The starting design was a nanobody set against a DUF1353 domain-containing protein from Pseudomonas, with its CDR loops resting on a largely hydrophobic, helical surface. All structures and binding effects described here were inferred by computation, not observed. Residues are numbered sequentially along each chain, not by an antibody scheme.

Target sequence: MPFRSDLIVKAVNGSPLWDLVRPLFFVTANGRPVTVPAGYRTDLASVPRPVWWLVPRDDEMARRPAVVHDYIYTNLTRKFTKAEADLVFYQALQEEGMHKPLAWLMYSAVRIGGRGNWSA

Starting nanobody: QVQLQESGGGLVQAGGSLRLSCAASGRTSGNLLMAWFRQTPGKEREFVAAILLGNGVTLYADSVKGRLTISRGNAKNTVSLQMNVLKPDDTAVYYCAAAPLSSRYGFEYWGQGTQVTVSS

Predicted complex (target, then binder):
């Protein structure tokens, strides 16, 4: 129920970027809706890519959480703090079925590495 | 460019202990994910343990939980692998690997490996 739609993306020609073909609908654990609009362009940079090497996993578990997290970082910095955004990412990973130790590592990585355009 | 140097390998009897060390040198930027992998002849490299240097968060393969401990060393960009209650199945070449959290690919930097041999 946190994710209310599938992630559908298309590659951007000549670029490592992706555009959403349709909106991605998400609701946080405490009931806050987040809608990532069609046309949102992302490189999925919130996912620390070396972590996928550590455990063989379908990266699909991390893709929707990463898109939501990227969107909050780039567009919703007045509605979420960084701490809230990173916690949303952690919760979304667990809701996708990621095992807790790996989800915790990915969360910890964005806590220390993620920056975004945060304002007071 | 980062250079990795492993040390501490050797021959030990089953039930014994070894401590491996890995030091990262050269140009390091930001937080690194550092990990140990191991490989036996004819098999692919196997993940053993990882640590985020920035905050010390760890992840272990199920096969080594409770026996092997990864930790940050005293020197900057250094990690250790404490290996206890060693079994013959732990015999392998152990590789240190590192990746910046911003890496778009897997582990970019690898050591030369250090042999661990556990006799029955």
């Amino acid at each position: 129920m946190p994710f209310r739609s599938d992630l559908i993306v298309k590659a951007v020609n000549g670029s490592p970027l992706w555009d959403l073909v349709r909106p991605l609908f998400f609701v946080t654990a405490n009931g806050r809706p987040v809608t990532v609009p069609a046309g949102y362009r992302t490189d999925l940079a919130s996912v620390p890519r070396p972590v996928w090497w550590l455990v063989p996993r379908d990266d699909e578990m991390a893709r929707r959480p990463a898109v939501v997290h990227d969107y909050i970082y780039t567009n919703l910095t007045r509605k979420f703090t960084k701490a809230e955004a990173d916690l949303v990412f952690y919760q979304a990973l667990q809701e996708e079925g990621m095992h807790k130790p790996l989800a915790w590592l990915m969360y910890s990585a964005v806590r220390i590495g993620g920056r975004g355009n945060w304002s007071a | 460019q980062v250079q990795l140097q492993e040390s501490g390998g050797g021959l030990v009897q089953a039930g014994g202990s070894l401590r491996l060390s890995c030091a990262a040198s050269g140009r390091t930027s930001g937080n690194l994910l550092m990990a140990w992998f191991r490989q036996t002849p004819g098999k692919e490299r196997e993940f053993v343990a990882a640590i985020l240097l920035g905050n010390g968060v760890t992840l272990y393969a199920d096969s080594v939980k409770g026996r092997l401990t990864i930790s940050r060393g005293n020197a900057k960009n250094t990690v250790s692998l404490q290996m206890n209650v060693l079994k013959p199945d732990d015999t392998a070449v152990y590789y240190c690997a590192a990746a910046p959290l911003s890496s778009r690919y897997g582990f970019e930097y690898w050591g030369q490996g250090t042999q661990v041999t556990v006799s029955s």

CDR2 lay along the target's helical stretch from Pro101 to Ile112, whose far end also met CDR1 and CDR3. A second target patch, around Pro50, Trp53 and Leu54, was covered by parts of all three loops and by framework Phe47. The binder's Arg104 formed a salt bridge with target Asp43.

Round 1 tried A35M+N55Y+L101Y+R104W. The binder's Ala35 had grazed target Leu54, Asn55 and Leu101 had leaned on target Ile112, with Leu101 also reaching Ala109, and Arg104 had held the salt bridge. The variant was predicted to bind far more weakly. It had no reliable pose, perhaps because so much added bulk crowded the interface.

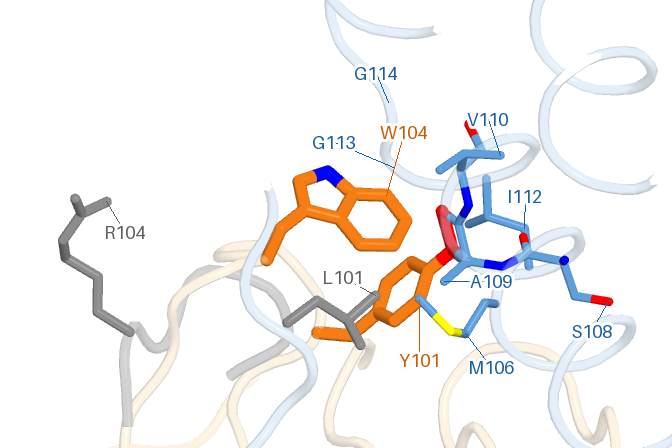
L101Y and R104W near target Ala109, Ile112 and Gly113, with old side chains gray, new ones orange and target residues blue. Only one of the repeated predictions is pictured each time, with dashes for its possible hydrogen bonds; the text follows the consensus of the predictions, so the two can differ.

Round 2 made L33N+Y105R. In CDR1, Leu33 had rested on target Pro50 and Val51, while Tyr105 in CDR3 had only brushed target Arg49 and Pro50. Predicted binding was much weaker, and the complex could not be modelled with confidence. A polar amide on a greasy patch or a positive charge near Arg49 could each have been responsible.

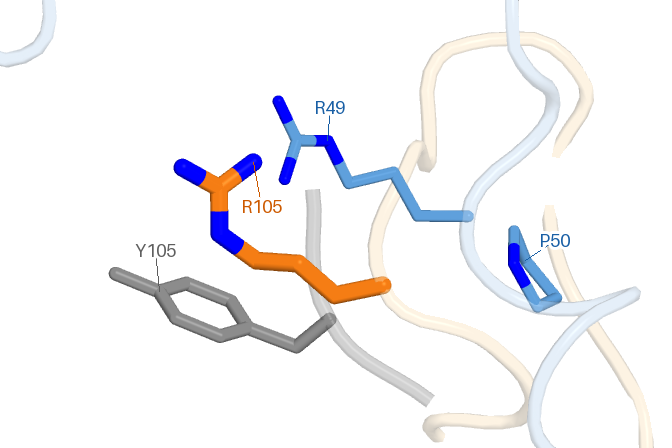
Y105R beside target Arg49 and Pro50, with the variant laid onto the parent's pose.

Round 3 was the single swap L52N, at a CDR2 residue that had nestled against target Leu105, Ser108, Ala109 and Ile112. This design was predicted to bind far more weakly and had no dependable pose. Asparagine is close to leucine in size, so the likely problem was polarity: an amide is costly to bury without hydrogen-bond partners.

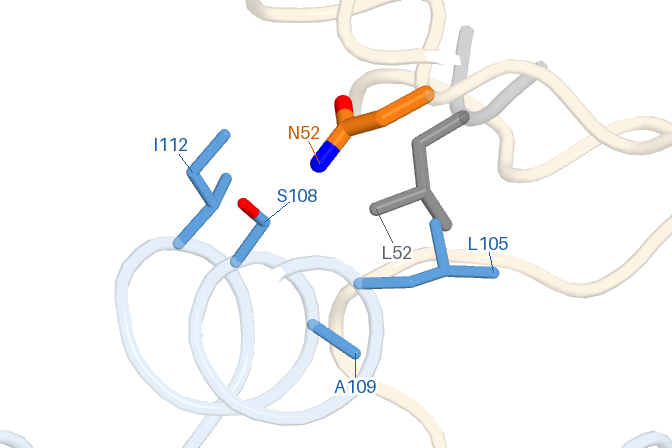
L52N among target Leu105, Ser108, Ala109 and Ile112.

Round 4 combined L33T+V57P+L59F+P100Y. The binder's Leu33 and, faintly, Pro100 had touched target Pro50. Its Val57 had lain on target Trp104, Leu105 and Ser108, and its Leu59 on target Leu54, Pro101, Leu102 and Leu105. Much weaker binding was predicted, with no trustworthy placement. Moving prolines and reshaping packed side chains together left the cause unresolved.

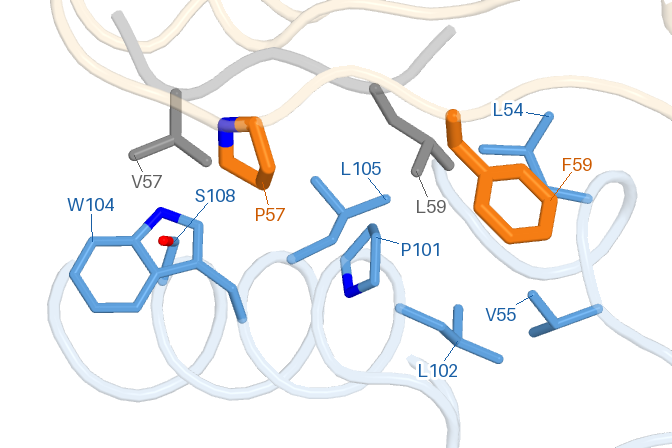
L59F and V57P near target Leu54, Pro101, Trp104 and Leu105.

Round 5 introduced A50F+L52Y in CDR2, where Ala50 had touched target Leu54 and Leu52 had sat on the helix from Leu105 to Ile112. The pair was predicted to bind far more weakly. No convincing pose emerged, possibly because aromatic rings were too large for these spaces.

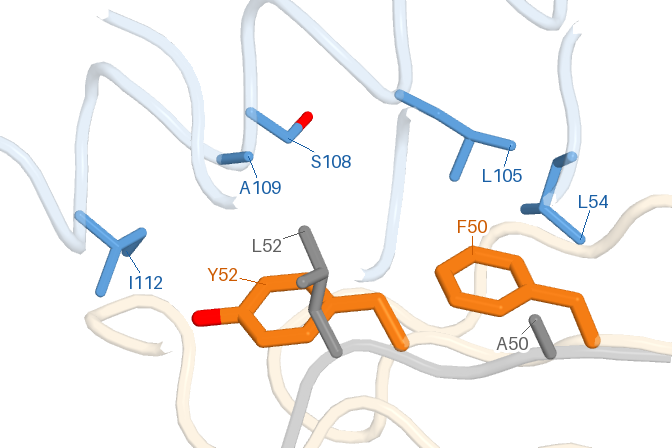
L52Y and A50F facing target Leu54, Leu105, Ala109 and Ile112.

Round 6 tested L59V, shortening the binder leucine that had spanned target Leu54, Pro101, Leu102 and Leu105. The variant was predicted to bind more weakly. Valine kept Pro101 and Leu105 but lost Leu54 and Leu102. Neighboring contacts shifted too, and binder Asn55 gained a hydrogen bond to target Ser108. Leucine's length was probably needed to bridge the two target patches.

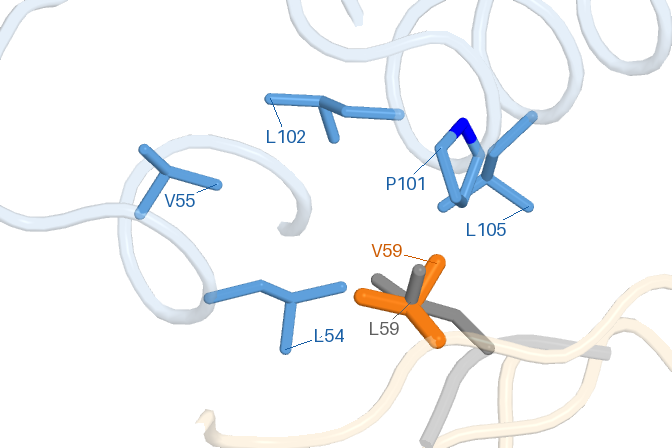
L59V with target Leu54, Pro101, Leu102 and Leu105.

Round 7 paired A35Y+L52K, replacing the binder alanine at the edge of target Leu54 and the leucine against target Leu105, Ser108, Ala109 and Ile112. Binding was predicted to be much weaker, and the pose was uncertain. Burying a lysine charge seemed a plausible cause, though the bulky tyrosine may have contributed.

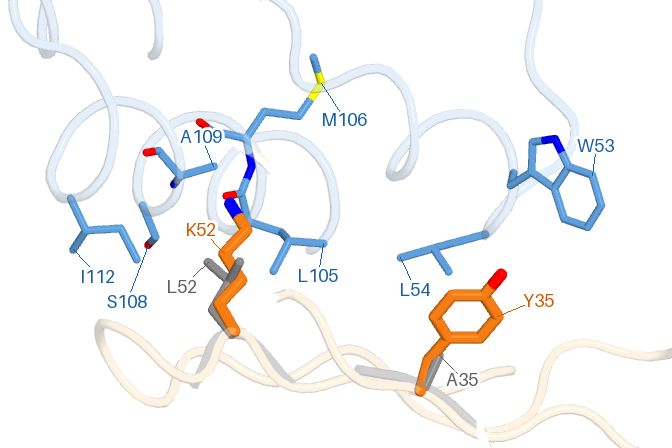
L52K and A35Y near target Leu54, Leu105 and Ile112, with the variant superposed on the parent's pose.

Round 8 brought in V57N+S103W+R104W+Y105W. The binder's Val57 had lain against target Trp104, Leu105 and Ser108. In CDR3, Ser103 had met target Pro50, Arg104 had paired with Asp43, and Tyr105 had skimmed Arg49 and Pro50. The result was predicted to bind far more weakly and could not be placed reliably. A run of tryptophans may have distorted CDR3, and CDR2 had also traded a nonpolar contact for an amide.

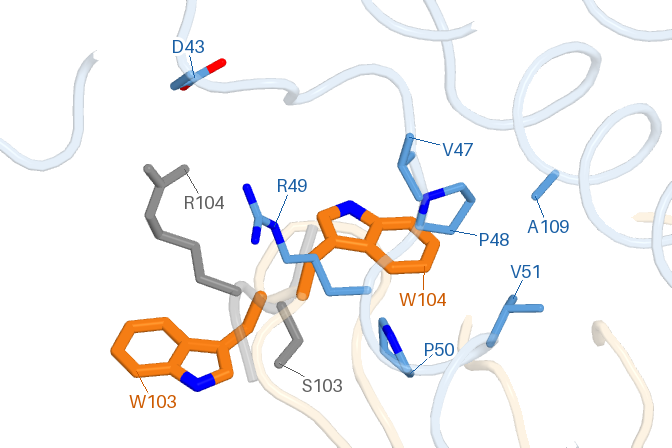
R104W and S103W near target Asp43, Arg49 and Pro50, with the variant laid onto the parent's pose.

Round 9 made G54A+R104D. Gly54 in CDR2 had only grazed target Ile112, and Arg104 in CDR3 had formed the salt bridge to target Asp43. This variant was predicted to bind more tightly and became the parent sequence. The new Ala54 packed against Ile112, while Asp104 gave up the bridge and lay loosely by target Arg49. Binder Leu52 lost its contact with Ala109. The added methyl group or a negative charge near Arg49 might explain the gain, but neither swap was tested alone.

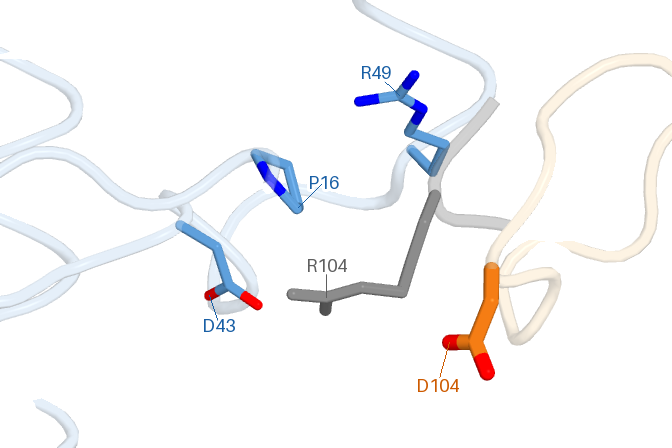
R104D with target Pro16, Asp43 and Arg49.

Round 10 tried N55G+L101E+S103T+D104S. In the new parent sequence, Asn55 hydrogen-bonded to target Ser108, Leu101 lay on target Pro48, Ala109 and Ile112, and Ser103 and Asp104 hovered near target Arg49. Far weaker binding was predicted, without a credible pose. Glutamate in a nonpolar niche and the removal of the hydrogen-bonding side chain were both suspects.

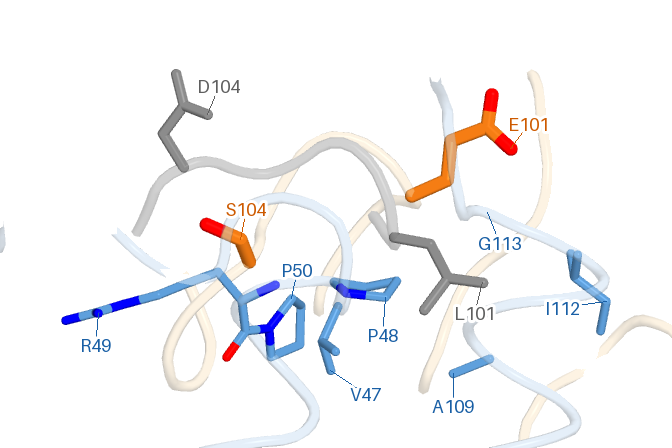
L101E and D104S near target Pro48, Arg49 and Ile112, with the variant overlaid on the parent's pose.

Round 11 made A54K+L101I. Both binder residues had touched target Ile112, and Leu101 had also reached Pro48 and Ala109. The design was predicted to bind much more weakly. Lys54 still met Ile112, and binder Asp104 gained a backbone hydrogen bond with target Arg49, but Ile101 retained only Ala109. Isoleucine branches closer to the backbone and may have lacked leucine's reach, although the lysine could share the blame.

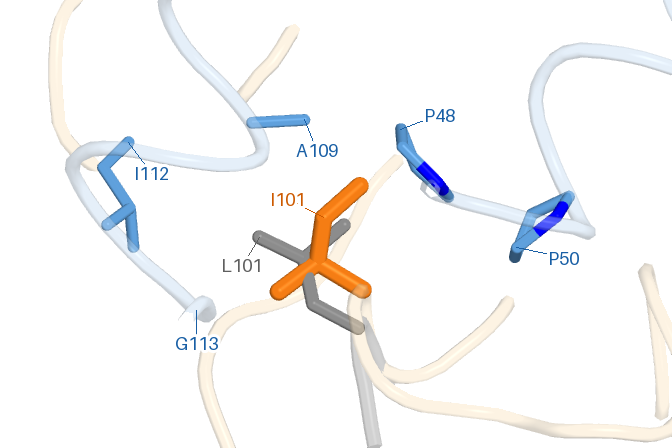
L101I with target Pro48, Ala109 and Ile112.

Round 12 tested L33Q alone, at the CDR1 leucine resting on target Pro50. It was predicted to bind far more weakly, and no pose was well supported. Together with the earlier asparagine and threonine variants, this suggested that the position needed a nonpolar side chain.

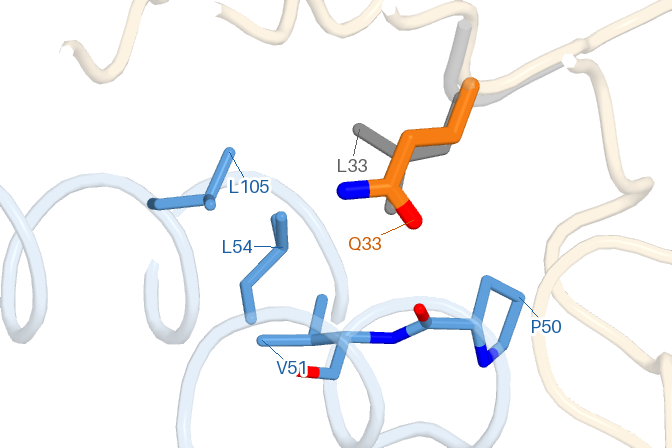
L33Q near target Pro50, Val51, Leu54 and Leu105.

Round 13 made V57G, removing the CDR2 side chain that had leaned on target Trp104 and Leu105. Predicted binding was weaker. Glycine only brushed those residues, although binder Leu52 picked up target Ile112. Lost packing or a floppier backbone could account for the decline.

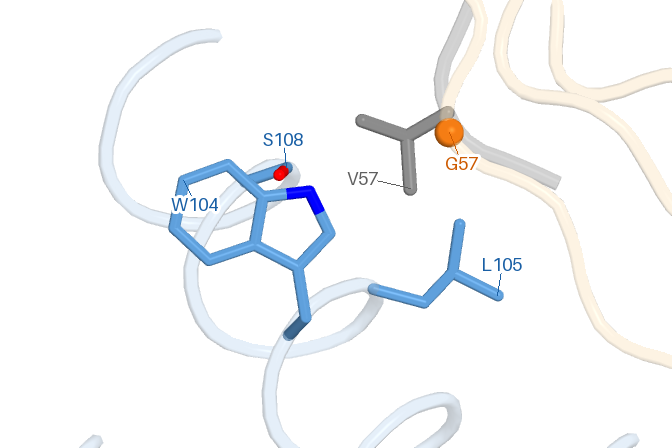
V57G beside target Trp104, Leu105 and Ser108.

Round 14 made V57A, trimming the same valine against target Trp104 and Leu105. The variant was predicted to bind more tightly and took over as the parent sequence. Ala57 kept its hold on Leu105, and binder Leu52 again reached Ile112. Since glycine had also allowed that second contact, it could not be the whole explanation. A methyl group may have been small enough to let CDR2 settle while still providing packing.

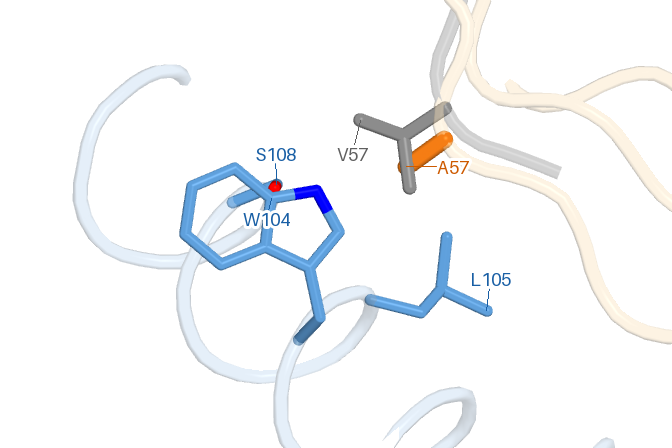
V57A beside target Trp104, Leu105 and Ser108.

Round 15 tried L33M+L52I. In the parent sequence, Leu33 now touched target Pro50 and Leu54, and Leu52 touched target Ser108 and Ile112. The pair was predicted to bind more weakly. Met33 met Pro50 and Leu105, and Ile52 met Leu105, Ser108 and Ala109. In CDR3, Phe107 gained target Pro50 while Leu101 lost Pro48. These mixed changes did not clearly explain the drop.

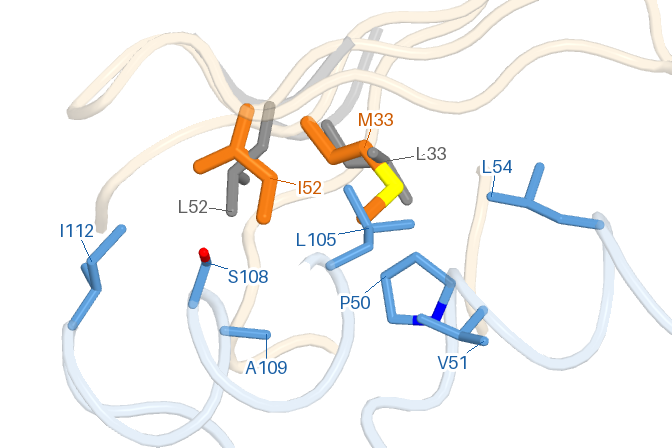
L52I and L33M with target Pro50, Leu54, Leu105 and Ile112.

Round 16 made L33M+L52I+T58S+P100S. The two binder leucines had the same contacts as before, while Thr58 had grazed target Pro101 and Pro100 had grazed target Pro50. This combination was predicted to bind more tightly and was kept. Met33 packed on target Leu54 and Leu105, and Ile52 on Leu105, Ser108 and Ala109, while both serines remained peripheral. CDR3 shifted: Phe107 exchanged target Leu54 for Pro50, Leu101 lost Gly113, and Tyr105 lost a backbone hydrogen bond to Trp53. Comparison with round 15 showed that one or both serines had reversed the outcome. The contacts did not reveal how, though removing a proline may have let CDR3 adjust.

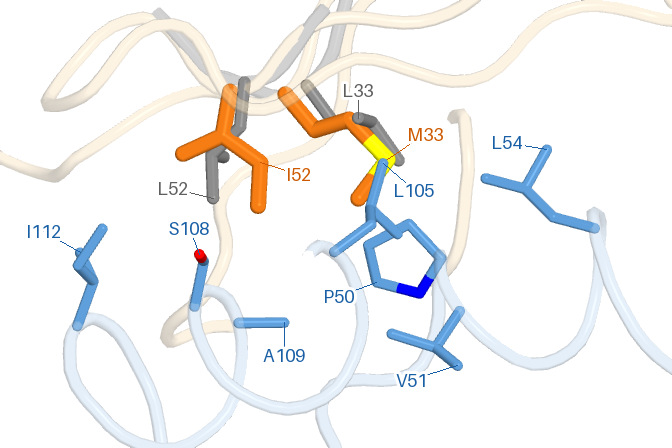
L52I and L33M with target Leu54, Leu105, Ser108 and Ala109.

That design was the best overall, carrying L33M+L52I+G54A+V57A+T58S+P100S+R104D. It had a confidently modelled interface and was predicted to bind far more tightly than the start.

Final nanobody: QVQLQESGGGLVQAGGSLRLSCAASGRTSGNLMMAWFRQTPGKEREFVAAIILANGASLYADSVKGRLTISRGNAKNTVSLQMNVLKPDDTAVYYCAAASLSSDYGFEYWGQGTQVTVSS

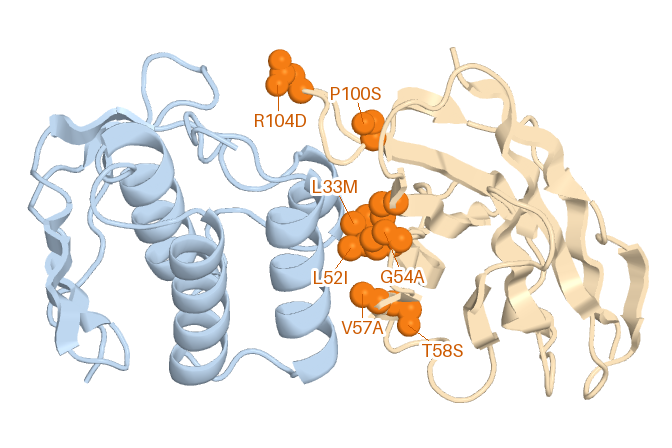
The final complex, with the target pale blue, the binder pale orange and side chains that differ from the start as orange spheres.

For this target, the predictions favored closely fitted nonpolar side chains. Binder position 52 suited leucine or isoleucine against the Leu105 to Ile112 helix, and position 33 suited leucine or methionine near target Leu54, with isoleucine and methionine gaining only alongside the serine swaps. Binder Leu59 bridged target Leu54 to Pro101 and Leu102, and binder Leu101 covered target Pro48, Ala109 and Ile112. Alanine was favored at binder position 57 and fitted at 54. The binder's Phe37, Phe47, Phe107 and Trp110 covered the target's Pro50, Trp53 and Leu54 patch, while Asn55 and Ser102 added hydrogen bonds to target Ser108 and Arg115. The salt bridge to Asp43 appeared dispensable.

The predictions argued against polar or charged residues at binder positions 33 and 52, shortening Leu59, replacing Leu101, and glycine at 57. New aromatic side chains were disfavored too, although they were only ever tried in combinations.